# Antibody Fv variants against a bacterial DUF1272 domain-containing protein

Target, the DUF1272 domain-containing protein: MTELKSTLTCPKCREASTETMPTNACRFFYDCPHCSEKLRPLAGDCCVFCSYGDVPCPPIQEARANGTPAKCC

Starting Fv, numbered sequentially along each chain: VH: QVQLVQSGAEVKKPGASVKVSCKASGYTSTFDVMHWVRQAPGQGLEWMGRIIINTGITKYAPRLQDRVTMTRDTSTSTVYMELSSLRSEDTAVYYCARPRVDEETYDYSDEYWGQGTTVTVSS VL: DVVMTQSPLSLPVTLGQPASISCKSSQSLLLPNGNTALNWFQQRPGQSPRRLIYKVSNRDSGVPDRFSGSGSGTDFTLKISRVEAEDVGVYYCMQYVQTPFTFGQGTRLEIK

In silico complex, binder last:
Amino acid sequence: MTELKSTLTCPKCREASTETMPTNACRFFYDCPHCSEKLRPLAGDCCVFCSYGDVPCPPIQEARANGTPAKCC
Amino acid sequence: QVQLVQSGAEVKKPGASVKVSCKASGYTSTFDVMHWVRQAPGQGLEWMGRIIINTGITKYAPRLQDRVTMTRDTSTSTVYMELSSLRSEDTAVYYCARPRVDEETYDYSDEYWGQGTTVTVSS
Amino acid sequence: DVVMTQSPLSLPVTLGQPASISCKSSQSLLLPNGNTALNWFQQRPGQSPRRLIYKVSNRDSGVPDRFSGSGSGTDFTLKISRVEAEDVGVYYCMQYVQTPFTFGQGTRLEIK
Repeated sequence: MTELKSTLTCPKCREASTETMPTNACRFFYDCPHCSEKLRPLAGDCCVFCSYGDVPCPPIQEARANGTPAKCC
Repeated sequence: QVQLVQSGAEVKKPGASVKVSCKASGYTSTFDVMHWVRQAPGQGLEWMGRIIINTGITKYAPRLQDRVTMTRDTSTSTVYMELSSLRSEDTAVYYCARPRVDEETYDYSDEYWGQGTTVTVSS
Repeated sequence: DVVMTQSPLSLPVTLGQPASISCKSSQSLLLPNGNTALNWFQQRPGQSPRRLIYKVSNRDSGVPDRFSGSGSGTDFTLKISRVEAEDVGVYYCMQYVQTPFTFGQGTRLEIK
């Protein structure tokens, strides 16, 4: 079952934020609600949730569940 | 000016562990990621993994995931890479590297590498 | 894993002459944002690697303009317009489209 919530930890201020992830898109830009830092995915990650979250974005979860190679959205 | 200074050379026996340190100075970034790359004698480069220094979140190369641990001490601006269950094929120079992949800073003008730490694994 | 294949692996060059190094990836390095995730590194004898080129064709600060990168998709080239003695070393391409990041085998450039 694909999880839709992920808790991001901001790499600048360390504050955690729980977000609902889009199911049909990757989120490349995220404004930290605590310090306003604009976050982008780290190299090799599809989205901010894969870089900074405790649960990866839905397309990555689905690829892992199907045993297929992950592709960025 | 950013500098990355690594701990000294190590000689280890198979089955032991090694912990290499990488101390950063001249910090100017809002956050940083540290990578580790190794190079066996006469061989190319192998990416081992990375750590978000400020949070401690890591990602490891799958080939090494069971044996590598990366940690940091933000108070001393130092990152550590520990490799356990050493084998002769782990003999290599180990580099820390601080590439900026954050497009927002755009000052990724500087990618820094440590001087390398030679780890020799022999019986 | 993405496989990076360089050619040639050994490149003897006369001083002042051009040099060209090929790098091919086993899959496209194109990112969704339109950037291509391919860097070039130089490792001089006895030194740590140094990034020369990022995102195919962008020179890092302090890299002489005789170095240029080109290519797209899966085929990439590093060129040195006029080789100087300080250019001796090993050159690596690297992909960062997905982890684990992977390097080519390296091309050893030597002055003949």

All structures and effects of sequence changes described here are computed predictions, not measurements.

## H:Arg50→Gly + H:Ile52→Leu

In the starting Fv (H: marks its heavy chain, L: its light chain, and target residues have no prefix), H:Arg50 forms a salt bridge with Asp45, hydrogen-bonds to the Ala43 backbone and touches Leu42. Its CDR-H2 neighbor H:Ile52 rests against Leu42 and Tyr52.

This candidate is predicted to bind far more weakly than the start, which remains the current lead. No reliable pose emerges. Losing arginine's polar contacts is a plausible cause, but the leucine may also contribute.

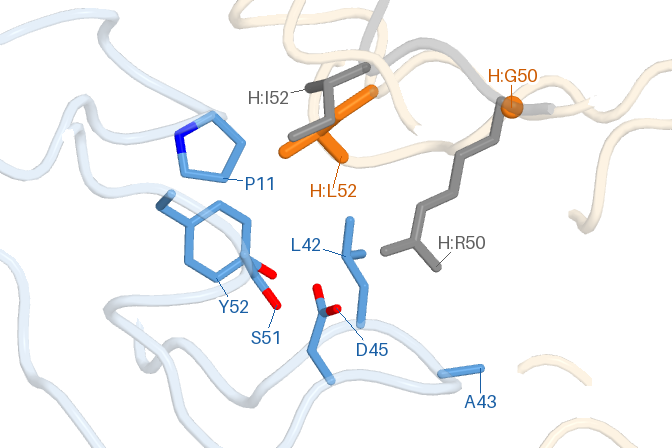
H:Arg50→Gly + H:Ile52→Leu overlaid on the earlier pose, with old side chains gray, new ones orange and target residues, including Leu42, Asp45 and Tyr52, blue. Throughout, dashed lines are the polar contacts of just the one model drawn; the text follows the consensus of the predictions, so the two can differ.

## L:Phe101→Pro

L:Phe101, in CDR-L3, lies against the target's Ala43 and Gly44. With proline, predicted affinity decreases sharply, and the binder's placement becomes uncertain. Proline probably cannot cover these small residues as a flat ring does, and it may distort the CDR.

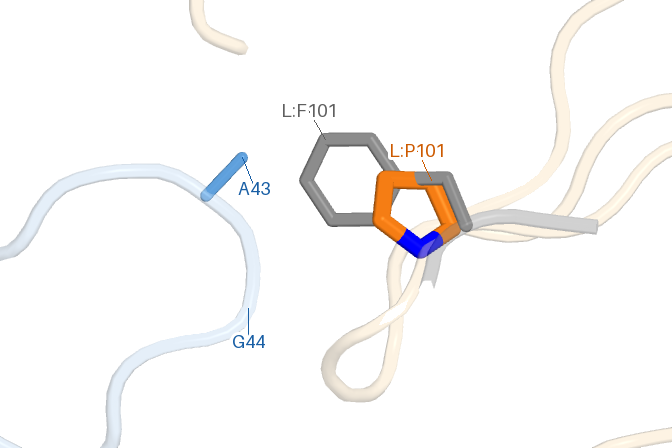
L:Phe101→Pro overlaid on the earlier pose beside target Ala43 and Gly44.

## H:Arg50→Tyr

Here only H:Arg50, the partner of target Asp45, changes. The candidate comes out far behind in the prediction, without a dependable pose. Tyrosine offers bulk and a hydroxyl, so the missing property is probably arginine's charge or flexible reach.

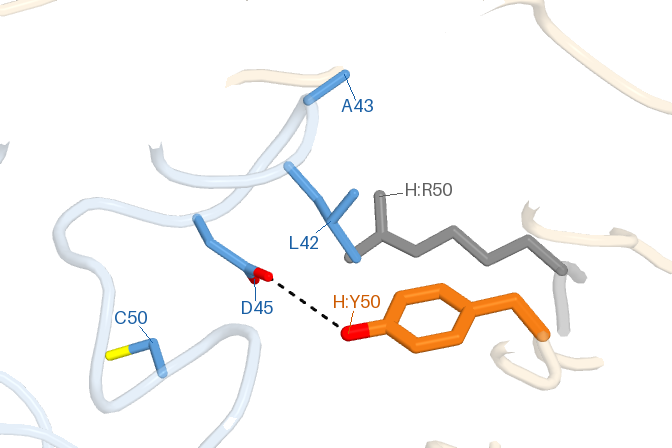
H:Arg50→Tyr with target Leu42, Ala43, Asp45 and Cys50.

## H:Asn54→Glu + H:Asp102→Asn

H:Asn54, in CDR-H2, hydrogen-bonds to the target backbone at Pro11 and Lys12, and both bonds to and leans on Arg14. H:Asp102, in CDR-H3, has no consistent target contact.

Together the changes are expected to reduce affinity greatly. Glutamate might seem suited to Arg14, but its charge may sit poorly beside backbone carbonyls. With no trustworthy pose and two changes, that explanation is tentative.

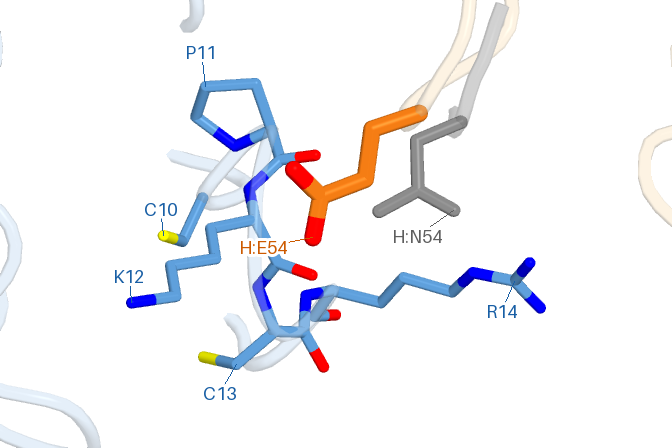
H:Asn54→Glu overlaid on the earlier pose near target Pro11, Lys12 and Arg14.

## L:Tyr96→Phe

L:Tyr96, in CDR-L3, touches target Ala43 and shares a backbone hydrogen bond with Gly44. Removing its hydroxyl is predicted to be neutral, and the change is not kept. The backbone bond survives, the Ala43 contact drops out, and H:Phe31 picks up Leu39. The hydroxyl appears dispensable.

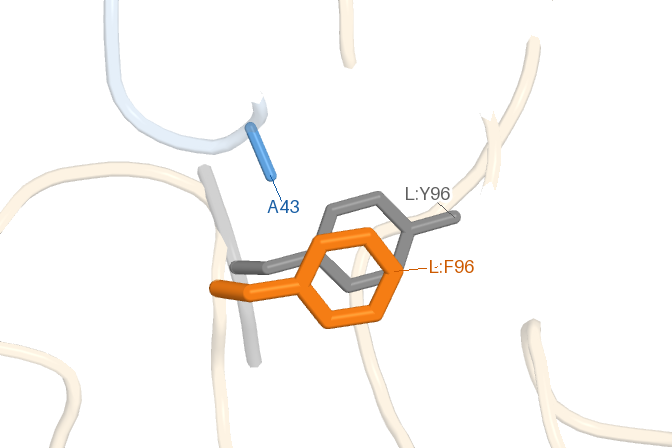
L:Tyr96→Phe beside target Ala43.

## H:Asn54→Asp + H:Lys59→Tyr

These CDR-H2 changes replace the asparagine that bonds to target Pro11, Lys12 and Arg14, and a lysine paired with Asp45. Predicted affinity decreases steeply, and the model settles on no clear pose. The new negative charge, the lost salt bridge or both could be responsible.

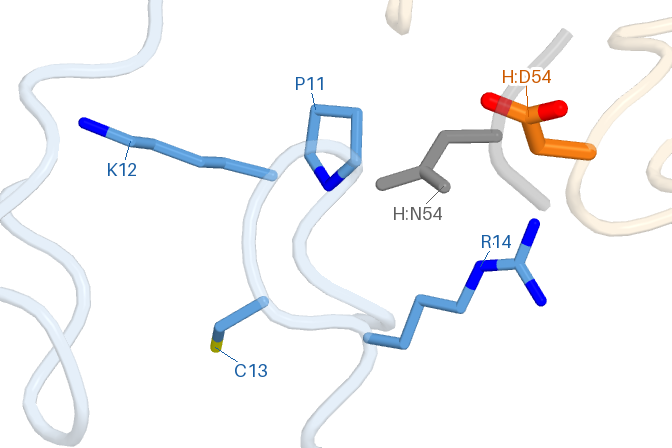
H:Asn54→Asp with target Pro11 through Arg14.

## H:Ile52→Ser

A small polar residue replaces the isoleucine lying against target Leu42 and Tyr52. The change is predicted to be strongly deleterious. Although the resulting pose is unreliable, this single substitution suggests that the patch needs a sizeable hydrophobic partner.

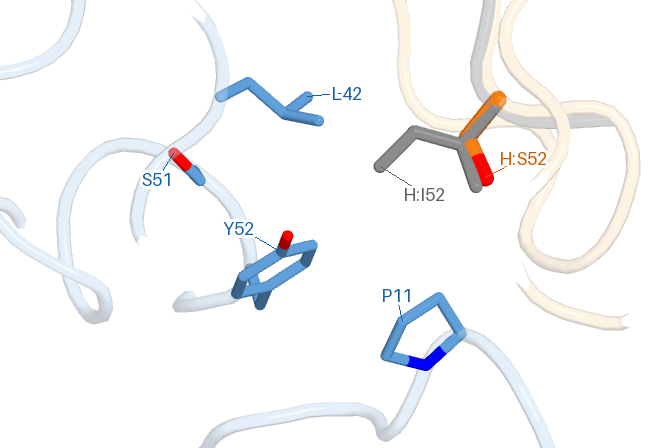
H:Ile52→Ser overlaid on the earlier pose near target Pro11, Leu42, Ser51 and Tyr52.

## H:Asn54→Phe

An aromatic ring replaces the amide beside target Pro11, Lys12 and Arg14. The candidate is predicted to bind more weakly than the current lead, still the start. Its pose is uncertain, but in this setting the ring may not repay the hydrogen bonds it removes.

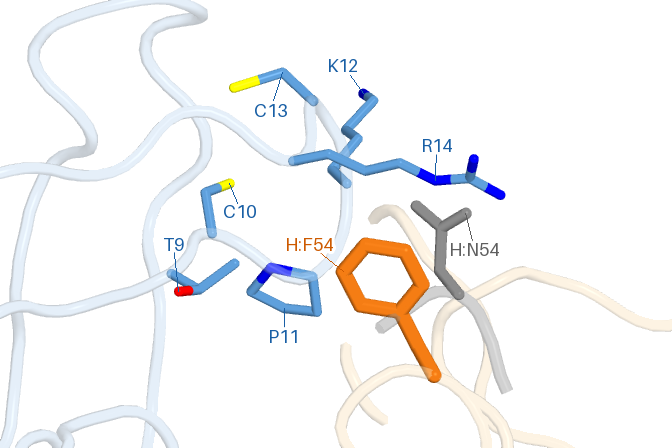
H:Asn54→Phe with target Thr9 through Arg14.

## H:Thr55→Ile + H:Lys59→Arg

In CDR-H2, H:Thr55 touches target Thr9, while H:Lys59 forms a salt bridge with Asp45. This candidate is predicted to bind more tightly and becomes the current lead, carrying both changes forward.

H:Ile55 reaches Pro11 and Arg14 as well as Thr9, and H:Arg59 trades the salt bridge for hydrogen bonds to the backbone of Cys50 and Gly53. Meanwhile, H:Asn54 gives up its bond to Lys12 and its packing against Arg14. Broader nonpolar contact or arginine's extra hydrogen-bond donors could explain the gain, but their contributions cannot be separated.

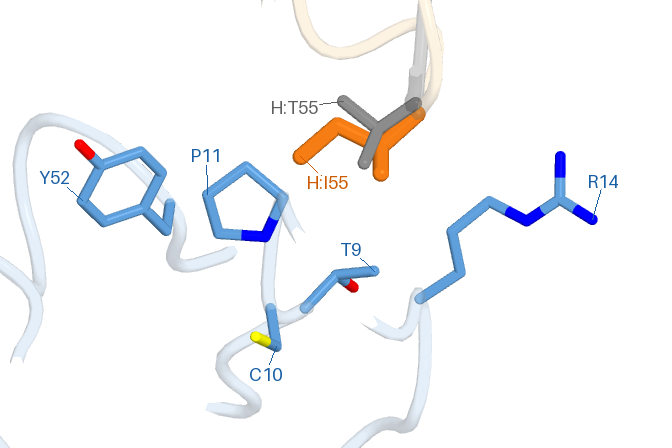
H:Thr55→Ile with target Thr9, Pro11, Arg14 and Tyr52.

## L:Thr99→Tyr + L:Phe101→Gly

In CDR-L3, L:Thr99 only grazes target Gly44 and Asp45, whereas L:Phe101 covers Ala43 and Gly44. The pair comes out behind the current lead in the prediction.

L:Tyr99 lies against Asp45 and hydrogen-bonds to it, but L:Gly101 makes no lasting contact. Losing the phenyl ring probably outweighs what tyrosine adds, consistent with the earlier proline result.

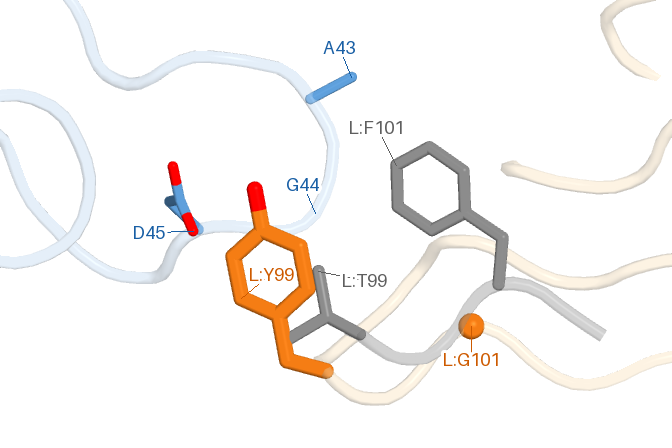
L:Thr99→Tyr + L:Phe101→Gly with target Ala43, Gly44 and Asp45.

## H:Ile57→Glu + L:Val97→Phe

H:Ile57, in CDR-H2, sits against target Tyr52, and L:Val97, in CDR-L3, just brushes Gly44. These changes are expected to reduce affinity substantially, and they leave the pose unresolved. A carboxylate may suit the hydrophobic patch poorly, or the larger ring may crowd the Gly44 loop.

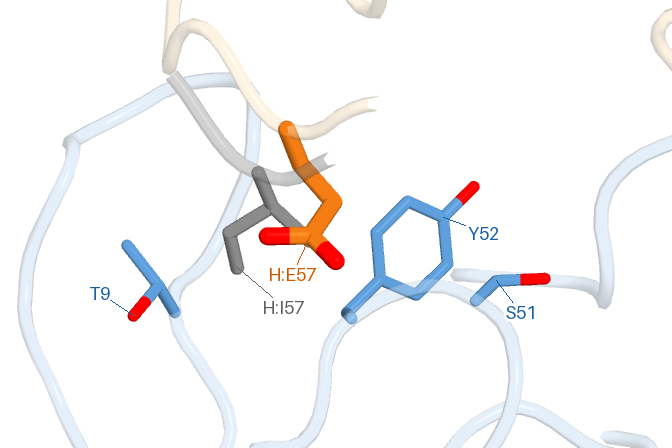
H:Ile57→Glu with target Thr9, Ser51 and Tyr52.

## H:Pro99→Thr

H:Pro99 lies near the start of CDR-H3 and has no regular contact with the target. With threonine, predicted affinity increases greatly, and the change joins H:Ile55 and H:Arg59 in the current lead.

H:Thr99 has no persistent target contact either, so direct interactions do not explain the result. Elsewhere, H:Arg50 gains a hydrogen bond to the Ser51 backbone, and both H:Asp107 and L:Leu31 now meet Ala43. Releasing proline's backbone constraint may let CDR-H3 and its neighbors settle more closely around the target.

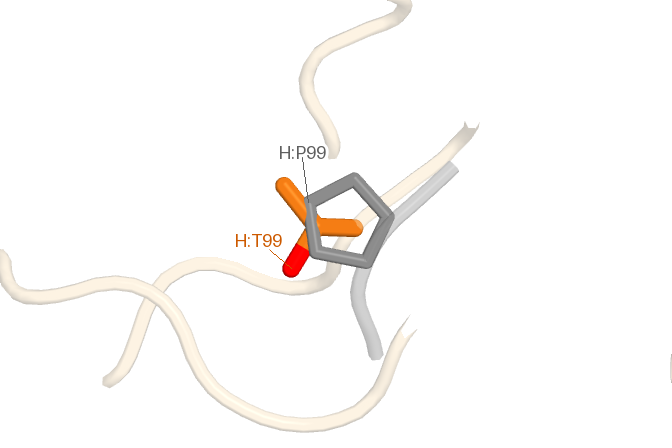
H:Pro99→Thr with the old binder overlaid on the new pose and no target residue near enough to draw.

## H:Ile52→Ala + L:Pro32→Leu

H:Ile52 contacts target Leu42 and Tyr52, while L:Pro32, in CDR-L1, touches Phe28. The candidate is predicted to bind much more weakly than the current lead.

L:Leu32 still touches Phe28, but H:Ala52 loses both partners. H:Ile55 exchanges Pro11 and Arg14 for Tyr52, H:Ile57 picks up Gly53, and H:Arg50 loses its Ser51 bond. Given the serine result, shrinking H:Ile52 is the likelier cause, though the light-chain change may contribute.

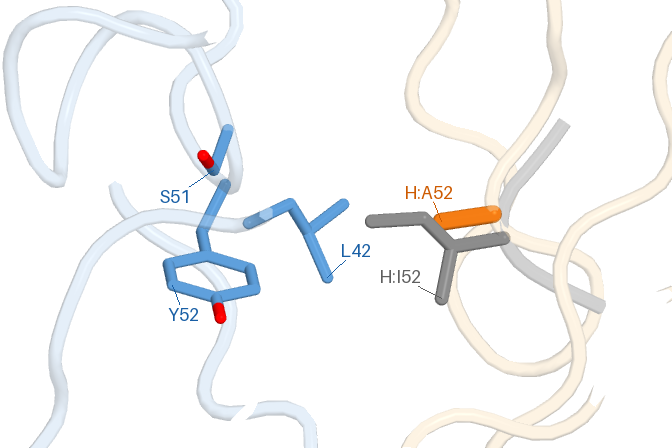
H:Ile52→Ala with target Leu42, Ser51 and Tyr52.

## H:Arg59→Gln + H:Tyr106→Asp

In the current lead, H:Arg59 pairs with target Asp45 while lying near the similarly charged Arg64. H:Tyr106, in CDR-H3, spreads across Leu39, Arg40 and Tyr52 and shares a backbone hydrogen bond with Ala43.

The combination is predicted to be deleterious. H:Gln59 scarcely reaches Asp45, H:Asp106 holds no stable contact, and the pose shifts. H:Phe31 leaves Leu42 and gains Lys12 and Glu37, H:Arg50 swaps its Ser51 bond for contact with Leu42, and H:Asp107 parts from Ala43. The missing ring and the missing salt bridge are both plausible causes.

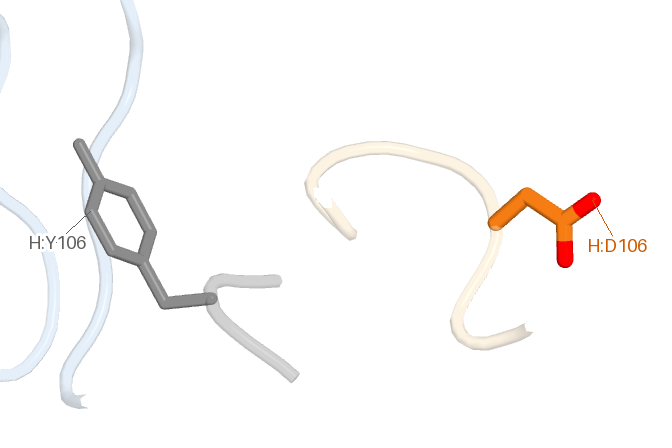
H:Tyr106→Asp with the old binder overlaid on the new pose and no target residue within drawing range.

## H:Asn54→Tyr

By now, H:Asn54 retains only its hydrogen bond to the target's Pro11 backbone. Tyrosine leaves predicted affinity about unchanged and is not kept. Its ring rests on Pro11 and Arg14, while H:Arg72 comes near the like charge of Arg14. Phenylalanine was tried when asparagine had more bonds to lose, which may explain why that ring fared worse.

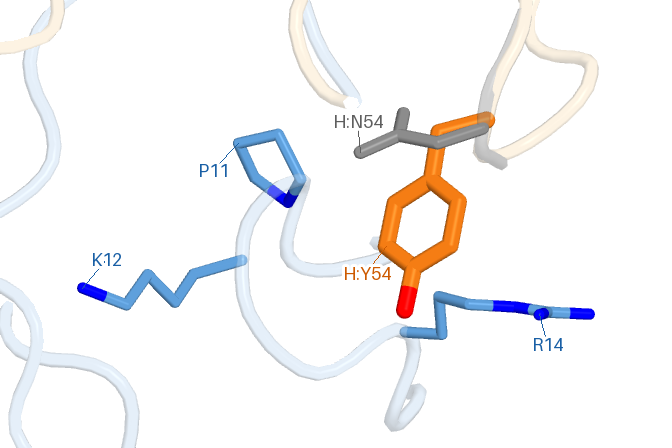
H:Asn54→Tyr with target Pro11, Lys12 and Arg14.

## The final design and what the target favors

The best design carries H:Thr55→Ile + H:Lys59→Arg + H:Pro99→Thr. It comes out far ahead of the start in the prediction, with a confidently modelled interface.

Final Fv: VH: QVQLVQSGAEVKKPGASVKVSCKASGYTSTFDVMHWVRQAPGQGLEWMGRIIINIGITRYAPRLQDRVTMTRDTSTSTVYMELSSLRSEDTAVYYCARTRVDEETYDYSDEYWGQGTTVTVSS VL: DVVMTQSPLSLPVTLGQPASISCKSSQSLLLPNGNTALNWFQQRPGQSPRRLIYKVSNRDSGVPDRFSGSGSGTDFTLKISRVEAEDVGVYYCMQYVQTPFTFGQGTRLEIK

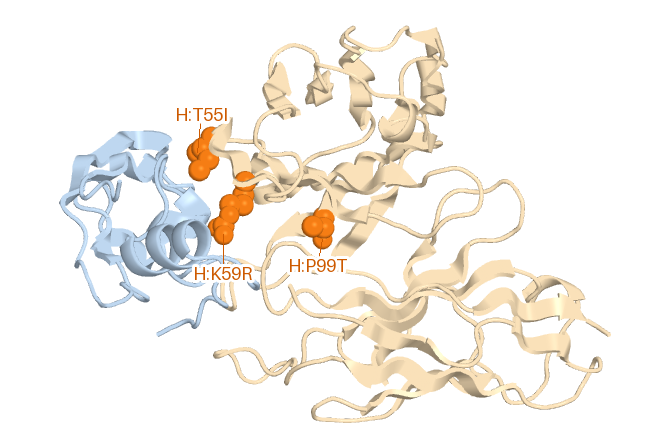
The final complex, with the target pale blue, the binder pale orange and side chains that differ from the start as orange spheres.

The predictions favor a binder that surrounds the target's Leu42–Asp45 loop and covers nearby Tyr52. The clearest preferences are for H:Arg50, a long positive side chain facing Asp45; H:Ile52, a bulky hydrophobe on Leu42 and Tyr52; and the aromatic L:Phe101, which covers Ala43 and Gly44 in earlier poses, though it is not among the final contacts. Away from the target, threonine is favored over proline at H:99.

Evidence from paired changes is less certain, but supports nonpolar H:Ile55 and H:Ile57, positive H:Arg59 and aromatic H:Tyr106. At H:54, asparagine suits the backbone around Pro11, and tyrosine is tolerated in the final design. The predictions argue against shrinking the hydrophobic contacts, removing positive charge near Asp45 and, more tentatively, placing acidic side chains at H:54, H:57 or H:106.